Designing a minibinder against a NifU family protein

The site on this NifU family protein from Bacillaceae posed a problem of mixed chemistry. Hydrophobic side chains from its helices lay beside a cysteine-bearing loop, with charged and polar groups around them, so a partner had to cover nonpolar surface while accommodating groups that would otherwise bond to water.

Target sequence: MKEQILEVLEPFRKTLQADGADLQVNNADTQNITMELVVADETCLDCIVAKPIMSNIIESQLKKSGIPFEQLNLVYPEF

Starting sequence of the 94-residue binder: MKMIREFLVEFLKKRGLSEEVVEKAEEILTELEEVIDEFREAKRRGEDSEELRRRGRDLLTELADELYAGFAPERPPSAVKMILFYIYDILADN

Modelled complex:
């Protein structure tokens, strides 16, 4: 299930990686998916969408791909 | 669409794009918001939405052209690319 989520989001992950960031799946089942924005010291933090927009994008992509879940929890580091 | 427009306009200002580019992008995003709202409503009601989809695609193309030119020769940041793709995906939905 984690592998499917990452595959669905690959285009978004690629563009984030160009800015020094990425998305990871912390936990996933048919009820809850928890994802996290991964950043480093070299990350262009000012290049990244606001958390609510990222949540909307991820939810939309997962639902369109038929991945079942009830809730998405997105963890953003403070910046 | 309101949240996206507000975020992107402010994002473009903070990145220092020219006032002309920011104003044009805001104009396009405002019209896109209206078209997408109508598009989604037409689909919800089972009405023909194809003209609205075409109008949305034309607006999105214009927006992408403006933003890519505005950031040139630098590549647009991920926030821009993700938003453009997200809007594209909304308009591709049946």
């Amino acid at each position: 299930m984690k592998e499917q989520i990452l595959e669905v989001l690959e285009p978004f992950r690629k563009t984030l990686q160009a800015d020094g960031a990425d998305l990871q799946v912390n936990n996933a089942d048919t009820q809850n998916i928890t994802m996290e924005l991964v950043v480093a010291d070299e990350t262009c933090l000012d290049c990244i969408v606001a958390k609510p927009i990222m949540s909307n994008i991820i939810e939309s992509q997962l639902k369109k791909s038929g991945i079942p879940f009830e809730q998405l929890n997105l963890v953003y580091p403070e910046f | 669409m309101k949240m996206i427009r507000e975020f992107l306009v402010e994002f473009l200002k903070k990145r220092g794009l020219s006032e002309e580019v920011v104003e044009k992008a805001e104009e396009i995003l405002t019209e896109l918001e209206e078209v997408i709202d109508e598009f989604r409503e037409a689909k919800r009601r089972g009405e023909d939405s194809e003209e609205l989809r075409r109008r949305g695609r034309d607006l999105l193309t214009e927006l992408a052209d403006e933003l890519y030119a505005g950031f040139a020769p630098e590549r647009p940041p991920s926030a821009v690319k993700m938003i453009l793709f997200y809007i594209y995906d909304i308009l591709a939905d049946n």

The binder met the site mainly through its first and fourth helices. Its Phe7 lay against the target's Val49, Ala50 and Ile53, and its Met82 among the target's Phe12, Thr15, Leu16, Met54 and Ile57. A script chose the substitutions, and each candidate was compared with the parent sequence, meaning the best design up to that point. No affinity was measured: all the structures and outcomes here were computed.

The R15Q mutant was predicted to bind just as the parent sequence did. Arg15, on the binder's first helix, had only grazed the target's Cys44, Asp46 and Cys47. Glutamine made a hydrogen bond to the Asp46 backbone, but a bond at an edge may merely replace one to water. The substitution was not kept.

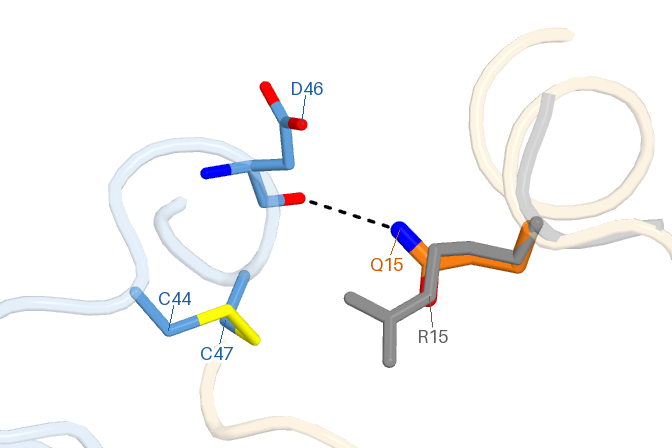
R15Q beside the target's Cys44, Asp46 and Cys47, with the old side chain gray, the new one orange and target residues blue. In every panel, a dashed line is a polar contact in that particular model; a bond that most other predictions lack is treated as absent in the text.

With F7K, I83L and Y86A, predicted binding came out weaker. Lysine lost the hold that the binder's Phe7 had on the target's Val49, Ala50 and Ile53. On the fourth helix, Leu83 kept the target's Val49 and added Ile53, while Ala86 still reached Ile57. Replacing a ring with a charge on a nonpolar patch was a plausible cause, though it was not tested alone.

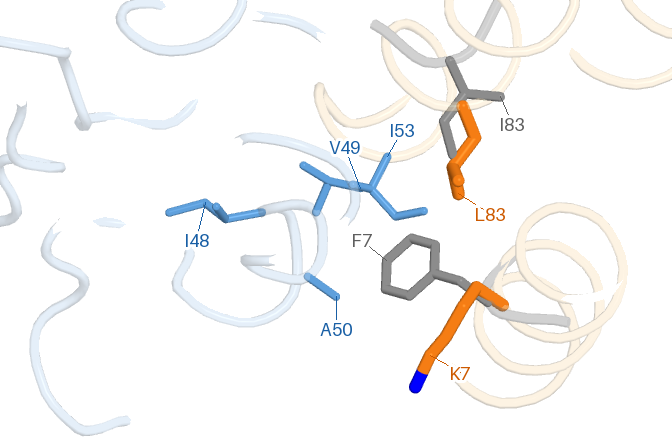
F7K and I83L with the target's Ile48, Val49, Ala50 and Ile53.

The computed affinity of the F7Y, S78Y and D89G variant came out far behind, and no reliable placement on the target emerged. The binder's Ser78 had hydrogen bonded to the target's Asp19 and the Cys47 backbone while resting against Thr15 and Leu16, a niche probably too tight for tyrosine. Glycine also removed the side chain with which the binder's Asp89 had engaged the target's Gln61 and Lys64, so blame could not be apportioned.

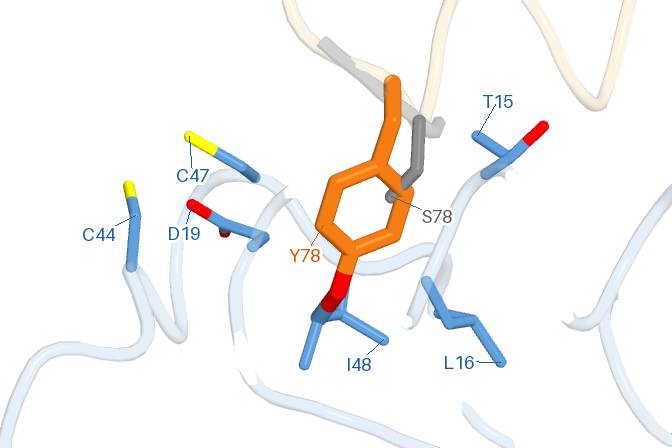
S78Y among the target's Thr15, Leu16, Asp19, Cys44, Cys47 and Ile48.

Once the binder acquired F85Y, the modelled complex was about as stable as before. Phe85, on the fourth helix, had leaned on the target's Phe12, and tyrosine extended that contact to Pro11. The wider reach brought no evident benefit, and the parent sequence stayed.

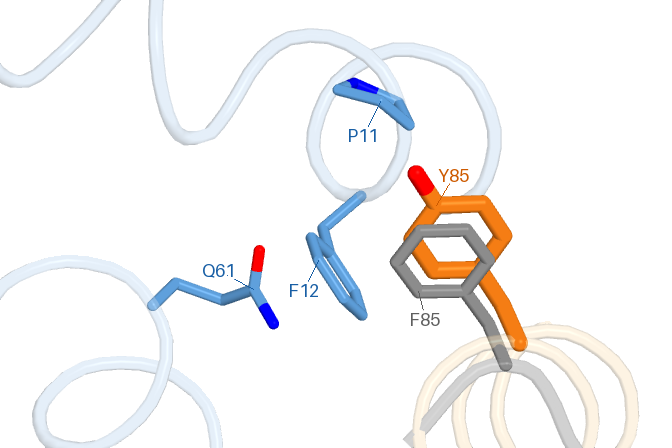
F85Y near the target's Pro11, Phe12 and Gln61.

There was reason to expect that F7K, F85W and D89E made binding weaker. The binder's Trp85 covered the target's Pro11 and Phe12, and Glu89 preserved the salt bridge to Lys64 but lost the hydrogen bond to Gln61. Lys7 touched only the target's Ile53, again suggesting that lysine was a poor substitute for the ring.

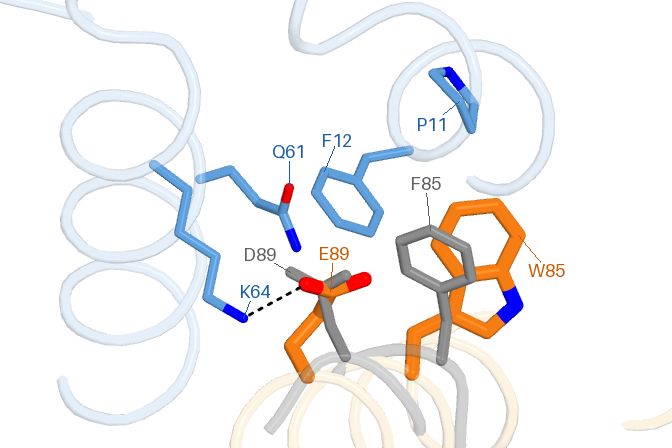
D89E and F85W with the target's Pro11, Phe12, Gln61 and Lys64.

Incorporating R15Y, A79L and Y86H reduced predicted affinity. The binder's Tyr15 found no lasting contact, and His86 met the target's Ile57 as tyrosine had. Ala79, on the fourth helix, had sat against the target's Ile48 and Val49, bonded backbone to backbone with Cys47. Leucine kept these interactions, but the binder's Phe11 left the target's Cys47 and its Met82 left Thr15, perhaps because the added bulk disturbed the fit.

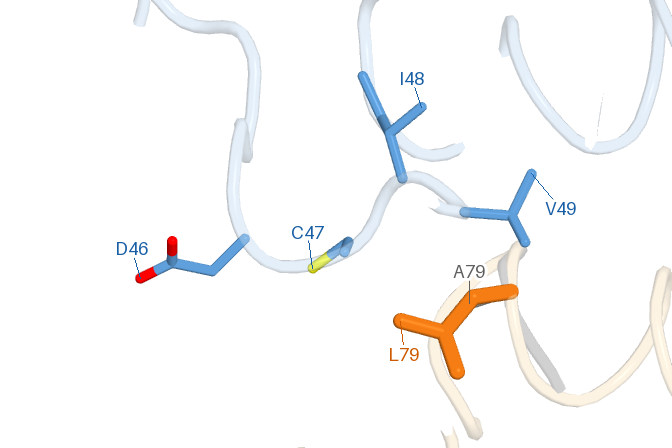
A79L against the target's Asp46, Cys47, Ile48 and Val49.

The F11Y, A79Q and D89E mutant was expected to bind far less avidly than the parent sequence. No trustworthy arrangement of the complex was found, so new contacts could not be read. A long polar glutamine seemed ill suited to the close approach that the binder's Ala79 had made to the target loop, although Tyr11 or Glu89 could have contributed.

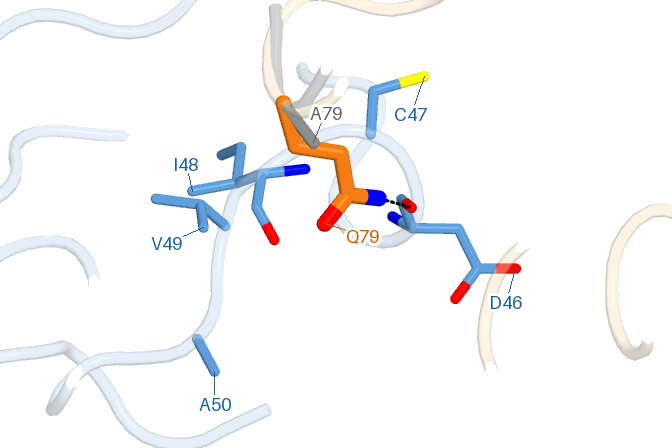
A79Q beside the target's Asp46, Cys47, Ile48, Val49 and Ala50.

With I4D, R75L and F85R, computed binding came out much weaker, and the binder's position became uncertain. Its Ile4 had brushed the target's Ile53, its loop residue Arg75 had rested on Ala18, and its Phe85 on Phe12. Placing charges beside nonpolar side chains probably made them costly to bury, but no single substitution was isolated.

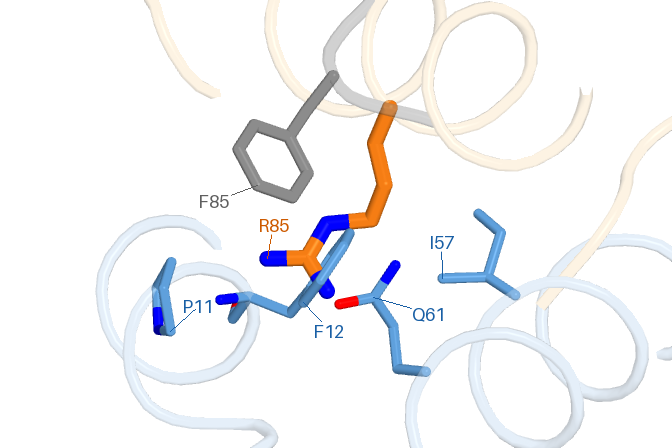
F85R, with the variant laid onto the earlier design's pose, near the target's Pro11, Phe12, Ile57 and Gln61.

The predicted affinity of the A79S variant came out behind. Serine retained the alanine's contacts and added a hydrogen bond to the target's Cys47 backbone, while the binder's Phe11 lost touch with Cys47. The new bond apparently did not repay the cost of putting a hydroxyl against the target's Ile48 and Val49. Together with the leucine and glutamine candidates, this suggested a position that needed to be both small and nonpolar.

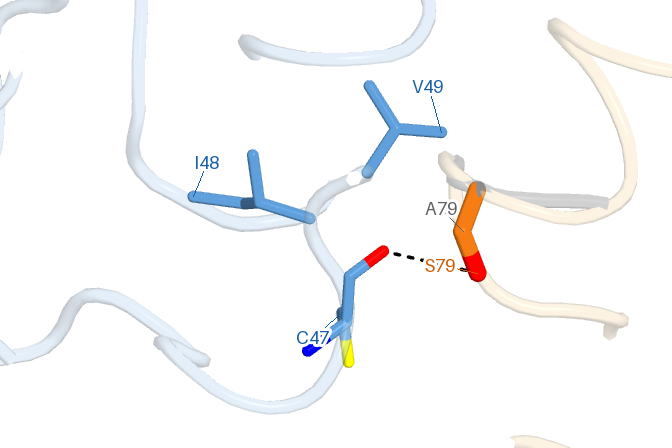
A79S with the target's Cys47, Ile48 and Val49.

When the binder acquired M3I, the complex was predicted to be about as stable as before. Met3, on the first helix, had spanned the target's Pro52 and Ile53, whereas the shorter isoleucine reached only Ile53. The Pro52 contact thus seemed dispensable, and methionine remained.

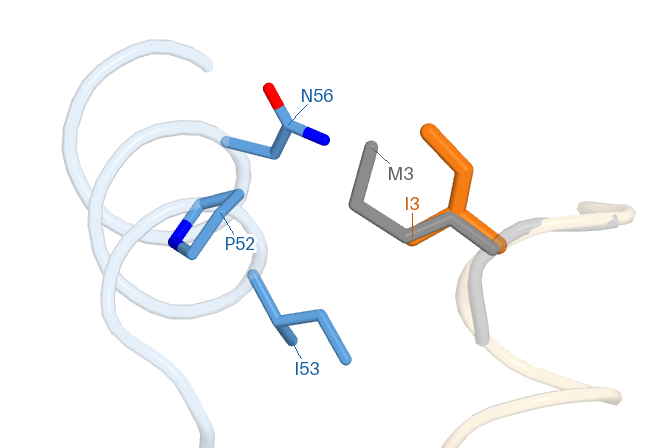
M3I near the target's Pro52, Ile53 and Asn56.

There was reason to expect that R15M, Y68A and D89N made binding neither stronger nor weaker. The binder's Met15 only skimmed the target's Asp46, and position 68, on the third helix, had no steady contact in either form. Asn89 kept the hydrogen bond to the target's Gln61 and bonded to Lys64 through its backbone, but gave up the salt bridge. That charge pair therefore looked inessential in this setting. None of the substitutions was retained.

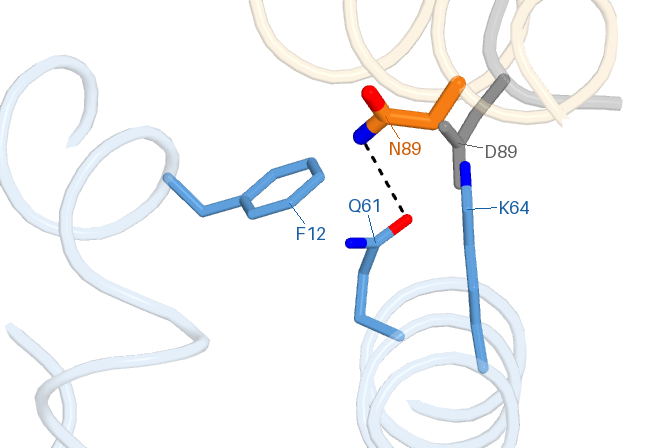
D89N with the target's Phe12, Gln61 and Lys64.

Incorporating F85M boosted predicted affinity. The binder's methionine lay on the target's Pro11 as well as the Phe12 that phenylalanine had touched. Tyrosine had reached the same residues without benefit, so the contacts alone did not explain the gain; a flexible, unbranched side chain may have settled onto this surface better than a rigid ring. This candidate became the parent sequence.

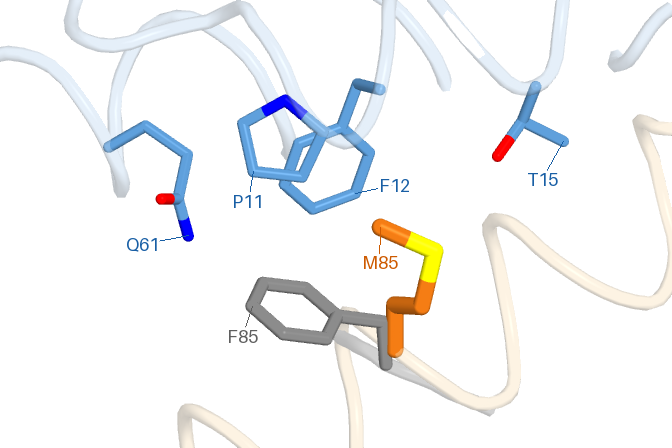
F85M beside the target's Pro11, Phe12, Thr15 and Gln61.

The F11H, Y86H and D93S mutant was predicted to bind more avidly than the parent sequence. The binder's His11 kept the contact with the target's Cys47, His86 kept that with Ile57, and loop position 93 had no steady partner before or after. These unchanged contacts offered no explanation, and Y86H had also appeared in a weaker candidate, so no one substitution could be credited. All were carried forward alongside F85M.

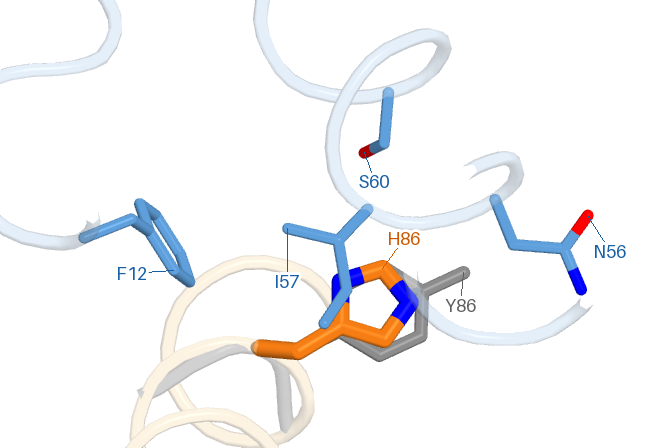
Y86H with the target's Phe12, Asn56, Ile57 and Ser60.

With P77G, A79S and D89N, modelled binding came out far weaker. Pro77, in the binder loop leading into the fourth helix, had rested on the target's Cys47; glycine only grazed Cys47 and Asp19 and probably loosened the loop. Ser79 again added a bond to the target's Cys47 backbone, and Asn89 again lacked the salt bridge. The binder's His11 traded its Cys47 contact for a bond to the target's Asp46 backbone. Serine had been unfavorable alone, and the other substitutions may have compounded it.

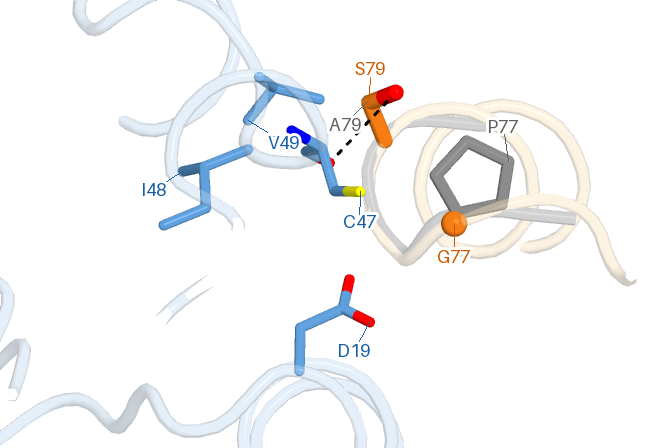
A79S and P77G with the target's Asp19, Cys47, Ile48 and Val49.

The computed affinity of the R75Y, M82R and I83R variant came out far behind, with no dependable model of the complex. In the parent sequence, Arg75 had hydrogen bonded to the target's Ala18 backbone, Met82 had filled the hydrophobic cluster around Phe12 and Met54, and Ile83 had covered Val49. Driving arginines into that nonpolar center was the likeliest cause, though the substitutions were not separated.

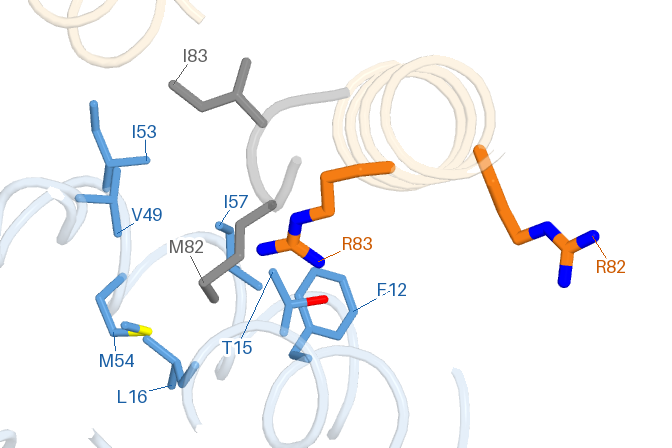
M82R and I83R, with the variant laid onto the earlier design's pose, among the target's Phe12, Thr15, Leu16, Val49, Ile53, Met54 and Ile57.

Once the binder acquired F7A, the complex was predicted to be less stable. Alanine touched the target's Ile53 but could not reach Val49 or Ala50, and the binder's Met3 and Ile4 lost Pro52 and Ile53 respectively. The ring evidently covered this patch and may have helped seat the first helix, a reading consistent with the lysine candidates.

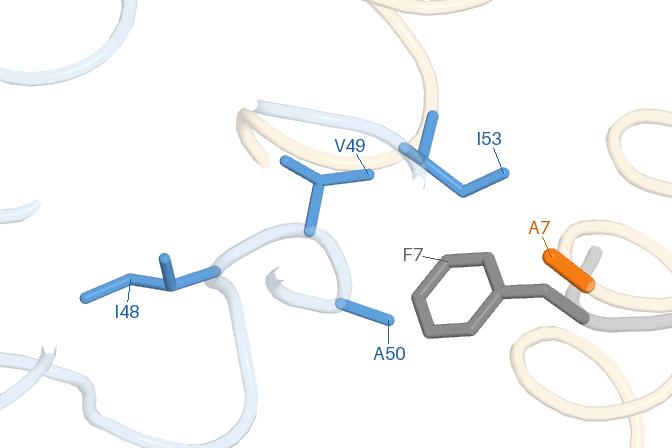
F7A against the target's Ile48, Val49, Ala50 and Ile53.

The best design overall carried F11H, F85M, Y86H and D93S. Its modelled interface was a confident one, and it was predicted to bind far better than the starting design.

Final sequence: MKMIREFLVEHLKKRGLSEEVVEKAEEILTELEEVIDEFREAKRRGEDSEELRRRGRDLLTELADELYAGFAPERPPSAVKMILMHIYDILASN

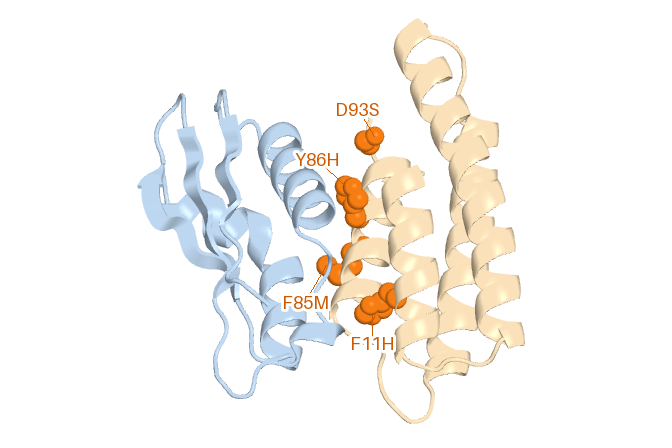
The whole final complex, with the target pale blue, the binder pale orange and the side chains that differ from the start as orange spheres.

The predictions favored a binder that kept its hydrophobic center: phenylalanine at position 7 over the target's Val49, Ala50 and Ile53, Met82 in the cluster around Phe12, and a nonpolar residue such as Ile83 on Val49. At the target's Cys47 loop they favored the small, nonpolar Ala79, with Pro77 and the hydrogen-bonding Ser78 preserved beside it. Of these positions, only 7 and 79 were tested singly.

Around that center, they favored methionine at binder position 85 over the target's Pro11 and Phe12, and accepted histidines at 11 and 86. Binder positions 3 and 15 tolerated some change, and position 89 appeared to need a polar partner for the target's Gln61 more than a charge. They disfavored shrinking the binder's Phe7, adding bulk or polarity at Ala79, and combinations that put charges on the target's nonpolar surface. An extra hydrogen bond or contact was not by itself a sign of stronger predicted binding.